Target: GatB/YqeY domain-containing protein, from the Terrabacteria group.

Target sequence: MSLLERLTADMKEAMKAKEAGKVRLSTIRMAKSAIKNAEIEKKRELTEEEIIEVIAREVKQRRDAMEEYRKAGREDIVQQLEAEVAVLLPYLPEQLDENQLRQLIQEAIAATGAQGPKEMGKVMGYLMPKIKGRADGKLVNHLVKEYLG

Starting binder: MEKKTLEELLEEMREIAEKAKDYEEGREDMEEVLETLEEGEELTAEMLEEMLEAFNDKLFYLIENQEDSDLIKLFAKFADIFNQFYEAFEEEQ

In silico complex, binder last:
Amino acid sequence: MSLLERLTADMKEAMKAKEAGKVRLSTIRMAKSAIKNAEIEKKRELTEEEIIEVIAREVKQRRDAMEEYRKAGREDIVQQLEAEVAVLLPYLPEQLDENQLRQLIQEAIAATGAQGPKEMGKVMGYLMPKIKGRADGKLVNHLVKEYLG
Amino acid sequence: MEKKTLEELLEEMREIAEKAKDYEEGREDMEEVLETLEEGEELTAEMLEEMLEAFNDKLFYLIENQEDSDLIKLFAKFADIFNQFYEAFEEEQ
């Protein structure tokens, strides 16, 4: 079952749950809307990997907003955003931890033969398809800089 | 296994920049590099190294902000070819 088919099926299940499915329903609708907007911008249907990236970006945006609302004392909004993130996370692949990222970065450096920061482009070209939707870009950048120097 | 010429590497970079032209973010970075390489005054290896470093910093920025993965892919490939240009230029010095 494709990811879009899963989202559609899960939306129908959320509708059947009435009040108990309300957050799940609205969150899936927002995710499908974000996918549709991306399709309009690219002027084509998204691949499975591109849908994963859209959903990962939706999670990132909510987590960034949660941090800001926590600082403002708005725990009610933080709780709502947490619930939305919990709805979205099952659609993403298992996230890589730091040790798994280090292994992939070391593999990328070995496979490309990169010896320094000037060869960043070929390292990232090798690495990005393998970590797409599974890793925090800030952590990736930090670790790549650590290994390339 | 034939080494690519500076002109062949420039052409590859032009092709990547053309593919990237529909993206607002980062298009100007590629165009600025190409303008310098094609129309610049006397190039030095140090100048190219600084330009490559700046371009790679932009690539890190795009990744950190989770920009469009098609754009990131084009940037990564442009950076790789630009490094090959730098290496070929340095060998001719």

Everything below about structure or binding is computed; none of it has been measured in a lab.

### Round 1: D57E

The binder bearing D57E is predicted to outperform the starting design. Position 57 is on the binder's helix 3, where the original aspartate has no steady contact with the target. Glutamate carries the same negative charge on a side chain one carbon longer, and it forms a salt bridge with the target's K145. That extra reach probably helps. E57 goes into the working design.

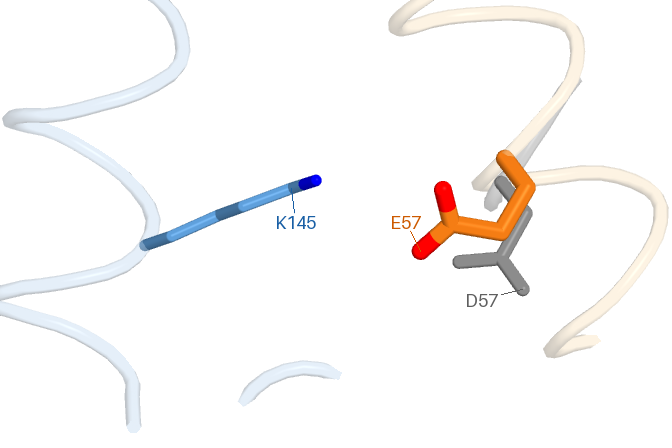
Close-up of D57E, with the old side chain in gray, the new one in orange and the target's K145 in blue. In every panel, a dashed line is a polar contact in that particular model; the text goes by what most predictions agree on, which may be fewer bonds.

### Round 2: E67W and D68E

Where E67W and D68E are made together, this binder's predicted affinity slips a long way. Both positions are in the loop between helices 3 and 4. In the working design, E67 forms a salt bridge with the target's R57, and D68 forms one with the target's K42. With both substitutions in place, the model no longer settles on a reliable placement, so there are no new contacts to read. Tryptophan has no charge to offer R57, which may be part of the problem, while D68E at least keeps its charge. The pair was tried together, so neither can be blamed alone. The working design stays as it was.

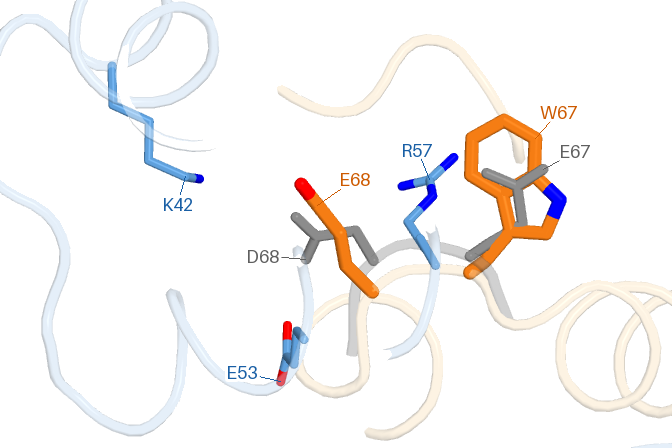
Close-up of E67W and D68E, with the target's K42, E53 and R57.

### Round 3: E64K

As a result of E64K, much of the predicted affinity toward the target is lost. E64 is near the end of helix 3. Its backbone hydrogen-bonds to the target's K60, and its side chain lies against the target's K138. The lysine version gives no trustworthy pose. This is a single substitution, so the result belongs to it alone. The likely reason is charge: a positive side chain replaces a negative one beside two target lysines. E64 stays.

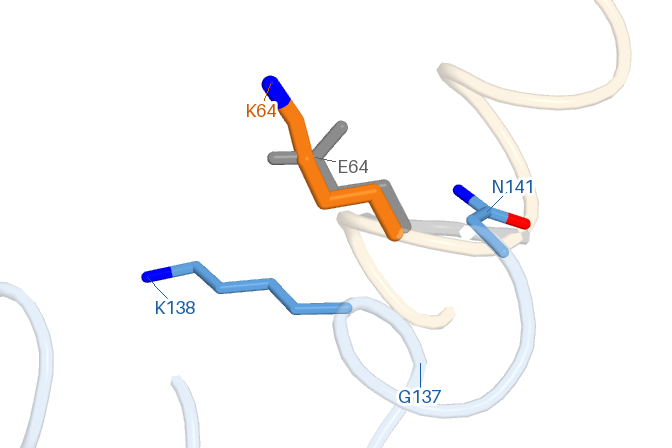
Close-up of E64K, with the target's G137, K138 and N141.

### Round 4: A76I

The binder bearing A76I is predicted to underperform the working design by a wide margin. A76 is on helix 4, where its small side chain touches the target's M124. Isoleucine touches more, reaching the target's G121, M124 and M128. Elsewhere, though, F60 loses M124, and I63 loses M128 and G137. The binder's Q66 side chain does gain a hydrogen bond to the backbone of the target's R57. One reading is that the bulkier side chain crowds a tight spot and displaces its neighbors' contacts. A76 stays.

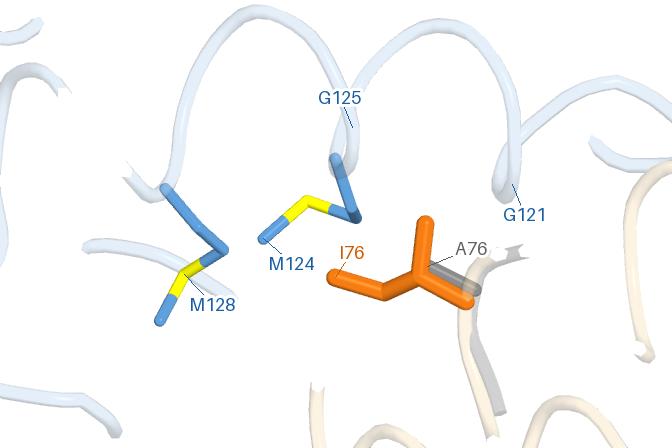
Close-up of A76I, with the target's G121, M124, G125 and M128.

### Round 5: F60M and S69Y

Where F60M and S69Y are made, this binder's predicted affinity climbs. On helix 3, F60 lies against the target's M120, M124, N141 and K145, and its backbone hydrogen-bonds to N141. Methionine keeps all of that except the M124 contact. At the start of helix 4, S69 hydrogen-bonds to the target's E53. Tyrosine instead spreads over E53, M128, P129 and K132. Its larger surface may make up for the contact lost at 60, but the two changes can't be separated here. M60 and Y69 both go into the working design.

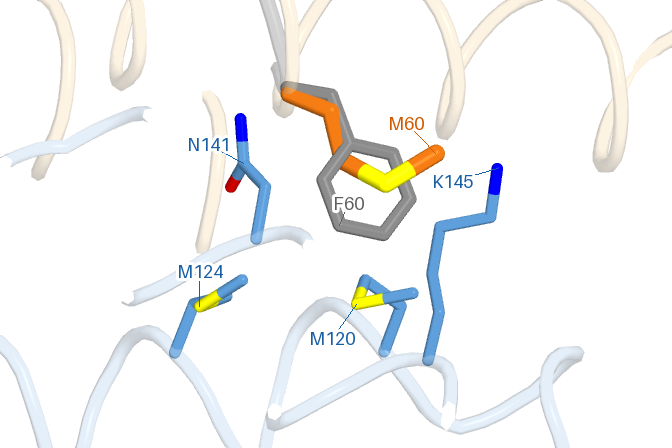
Close-up of F60M, with the target's M120, M124, N141 and K145.

### Round 6: M60Q, Q66Y and Y69E

As a result of M60Q, Q66Y and Y69E together, predicted affinity toward the target is lost, and by a large amount. Q60 keeps the backbone hydrogen bond to the target's N141 and gains a hydrogen bond to K145, but it no longer touches M120. In the loop, Q66 had rested on the target's K60. Y66 covers A56, R57 and K60, and adds hydrogen bonds to R57 and A135. E69 gives up tyrosine's broad contact and sits near two target residues of like charge, E49 and E53. That repulsion is a plausible cost, though three substitutions made at once leave the blame shared. None is kept.

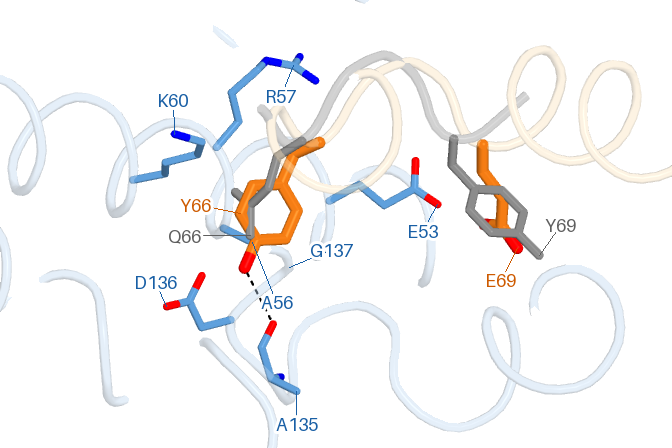
Close-up of Q66Y and Y69E, with the target's E53, A56, R57, K60, A135, D136 and G137.

### Round 7: L59A and Y86F

The binder bearing L59A and Y86F is predicted to underperform the working design badly. L59, on helix 3, sits against the target's M124. Y86, far along helix 4, sits against the target's K118. With both changed, the model finds no dependable pose. Alanine offers M124 much less nonpolar surface than leucine, whereas Y86F removes only a hydroxyl, so L59A looks the likelier culprit. This round alone can't prove it. L59 and Y86 stay.

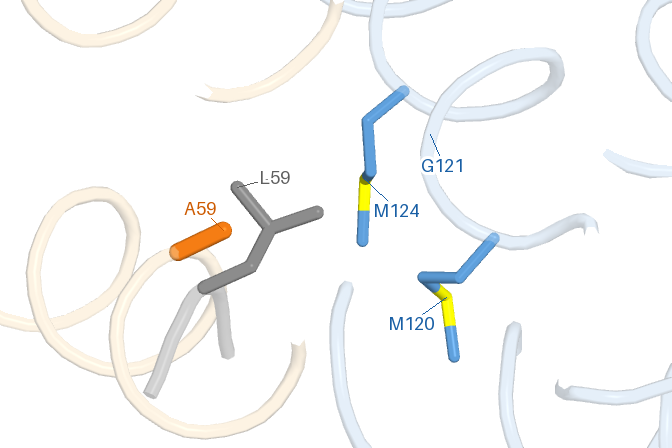
Close-up of L59A, with the target's M120, G121 and M124.

### Round 8: E49D and E87D

Where E49D and E87D are made, this binder's predicted affinity is preserved. E49, on helix 3, both touches the target's K118 and forms a salt bridge with it. The shorter aspartate keeps the salt bridge but loses the rest of the contact. E87, near the end of helix 4, sits close to the target's E119, a residue of like charge, and D87 has no steady contact at all. Keeping the negative charge at 49 may be why so little changes. Neither substitution is adopted.

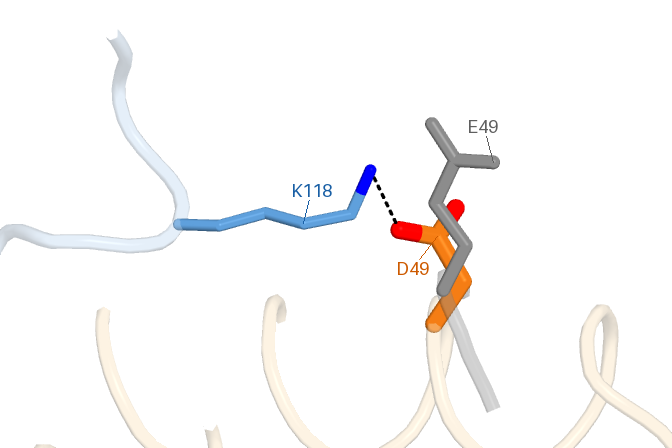
Close-up of E49D, with the target's K118.

### Round 9: E49S and Y86F

As a result of E49S and Y86F, predicted affinity toward the target is neither gained nor lost. S49 swaps the salt bridge with the target's K118 for a hydrogen bond to the same residue. F86 still rests on K118, as Y86 did. The charge at 49 therefore seems dispensable, perhaps because a polar side chain can still engage K118. Y86F being tolerated here also strengthens the suspicion that L59A did the damage in round 7. The working design is unchanged.

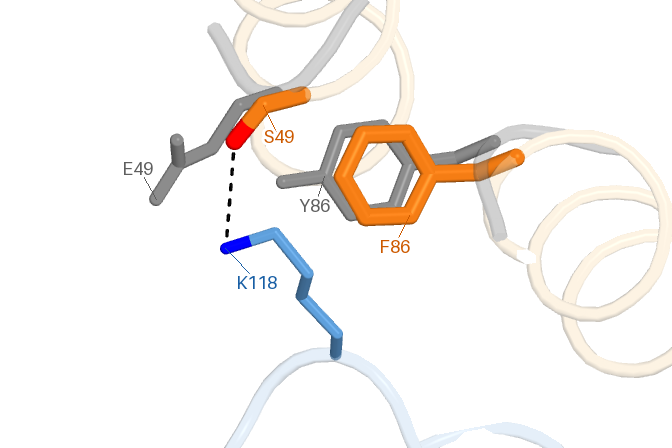
Close-up of E49S and Y86F, with the target's K118.

### Round 10: M60Y and Y69S

The binder bearing M60Y and Y69S is predicted to outperform the working design. Y60 keeps M60's contacts with the target's M120, N141 and K145, including the backbone hydrogen bond to N141, and adds M124. S69 gives up tyrosine's wide contact and returns to a hydrogen bond with the target's E53. Nearby, L59 gains M120, while N56 loses its hydrogen bond to the backbone of P117. A large aromatic at 60 may suit the methionines there, but the contacts don't show which substitution matters more. Y60 and S69 are carried forward.

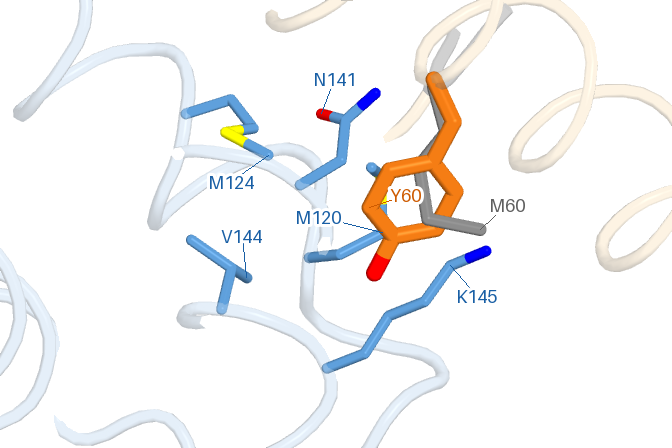
Close-up of M60Y, with the target's M120, M124, N141, V144 and K145.

### Round 11: L52I, Y60D and I72F

Where L52I, Y60D and I72F are made, this binder's predicted affinity slips severely. In the working design, L52 on helix 3 touches the target's K118, Y60 covers M120, M124, N141 and K145, and I72 on helix 4 touches M128. With all three changed, no pose can be trusted. Y60D is the most drastic swap, since a small charged side chain is a poor partner for M120 and M124. That is an inference, because the other two were never tested apart from it. All three originals stay.

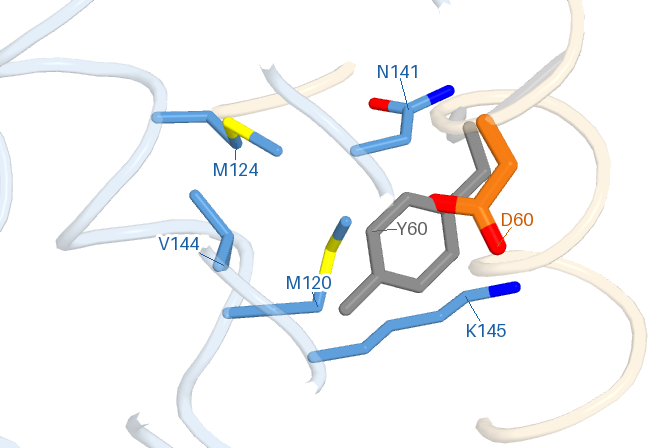
Close-up of Y60D, laid onto the earlier design's pose, with the target's M120, M124, N141, V144 and K145.

### Round 12: E64Q and D80V

As a result of E64Q and D80V, predicted affinity toward the target is lost, again by a large amount. E64 has its backbone hydrogen bond to the target's K60 and its contact with K138. D80, on helix 4, lies against the target's K122. The changed binder has no reliable pose. Both substitutions remove a negative charge near target lysines, which may explain the drop, though their shares can't be split. E64 and D80 stay.

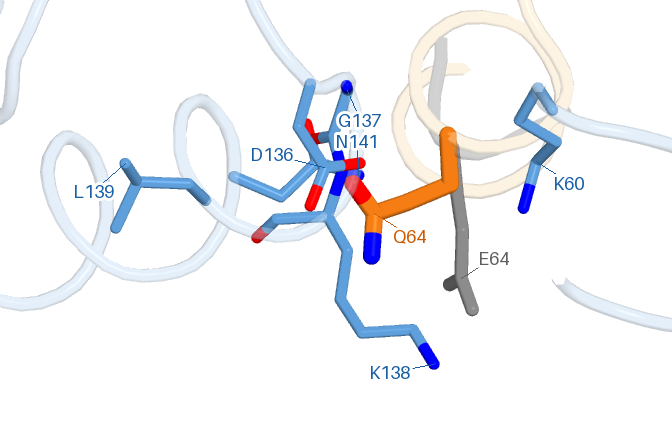
Close-up of E64Q, laid onto the earlier design's pose, with the target's K60, D136, G137, K138, L139 and N141.

### Round 13: Y60M, I63V and K73M

The binder bearing Y60M, I63V and K73M is predicted to outperform the working design. M60 holds the target's M120, M124, N141 and K145 and adds V144, though the backbone hydrogen bond to N141 goes. On helix 3, V63 keeps M124 and M128, trading G137 and N141 for V140. On helix 4, K73 had no steady contact, while M73 reaches G125, M128 and P129. N56 regains its hydrogen bond to the backbone of P117, and E64 gains a hydrogen bond to N141 and contact with G137. The new nonpolar contact from M73 is a reasonable contributor, but the three arrived together. All three are carried forward.

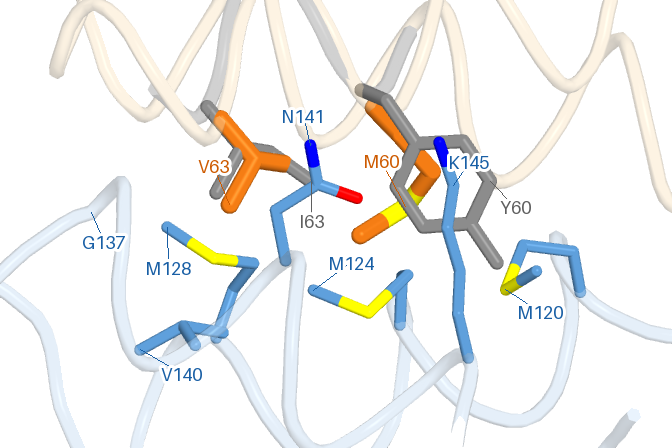
Close-up of Y60M and I63V, with the target's M120, M124, M128, G137, V140, N141 and K145.

### Round 14: Q66S, E67D and A76P

Where Q66S, E67D and A76P are made, this binder's predicted affinity slips steeply. Q66 now touches the target's K60 and G137, with hydrogen bonds to R57 and to the backbone of G137. E67 has its salt bridge with R57, and A76 touches G121 and M124. The altered binder gives no dependable pose. Proline tends to disrupt helices, and A76 is within one, so A76P is a natural suspect, but not a proven one. None of the three is kept.

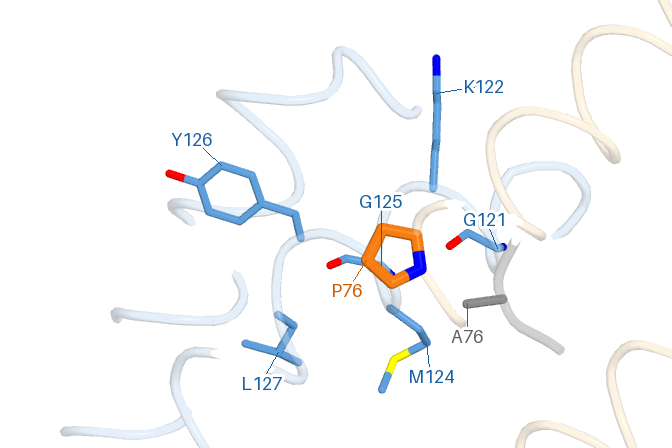
Close-up of A76P, laid onto the earlier design's pose, with the target's G121, K122, M124, G125, Y126 and L127.

### Round 15: E57D

As a result of E57D, predicted affinity toward the target is neither gained nor lost. This reverses round 1 in the newer background. D57 loses the salt bridge with the target's K145, and S69 loses its backbone hydrogen bond to E53, yet the prediction hardly moves. The contacts don't explain why. The salt bridge may simply matter less now that other contacts have changed. E57 stays.

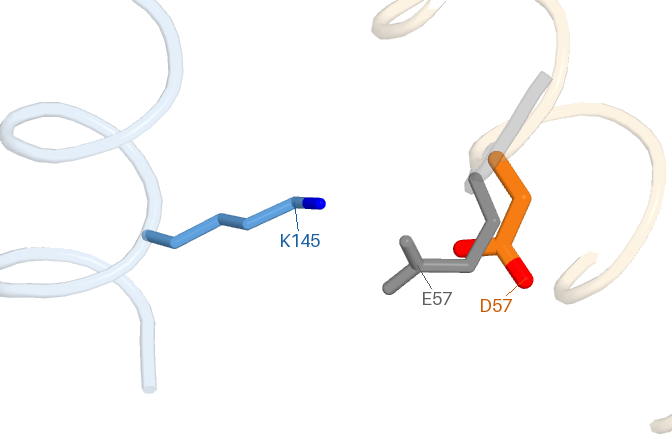
Close-up of E57D, with the target's K145.

### The resulting design

The best design is the one from round 13. It differs from the start by D57E, F60M, I63V and K73M, and is predicted to bind far better than the start.

Final binder: MEKKTLEELLEEMREIAEKAKDYEEGREDMEEVLETLEEGEELTAEMLEEMLEAFNEKLMYLVENQEDSDLIMLFAKFADIFNQFYEAFEEEQ

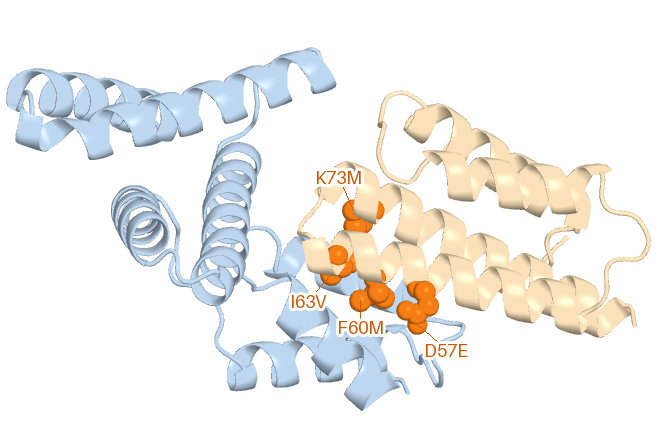
The whole final complex, with the target in pale blue, the binder in pale orange, and the side chains that differ from the start as orange spheres.

### What this target wants from a binder

The predictions favor a nonpolar core facing the target's M120, M124 and M128. Position 60 accepts phenylalanine, methionine or tyrosine, and the sets that put glutamine or aspartate there fared far worse. Leucine at 59 looks important, isoleucine and valine both serve at 63, and methionine at 73 arrived with a gain. Position 76 wants to stay small: isoleucine fails there by itself, and proline failed in company.

Around that core, the target's many lysines and arginines favor acids. Glutamate at 64 has the clearest case, since lysine alone ruins the prediction and glutamine failed alongside D80V. Keeping acids at 67, 68 and 80 is sensible, though those positions were only tested in groups. At 69, serine and tyrosine both appear in improved designs, while glutamate, near the target's own acids, appeared in a poor one.

Some positions are forgiving. Position 49 tolerates aspartate or serine, 86 tolerates phenylalanine, and glutamate at 57 helped early but made little difference later. What to avoid, on these predictions, is positive charge at 64, bulk at 76 and, with less certainty, polar or charged side chains at 60.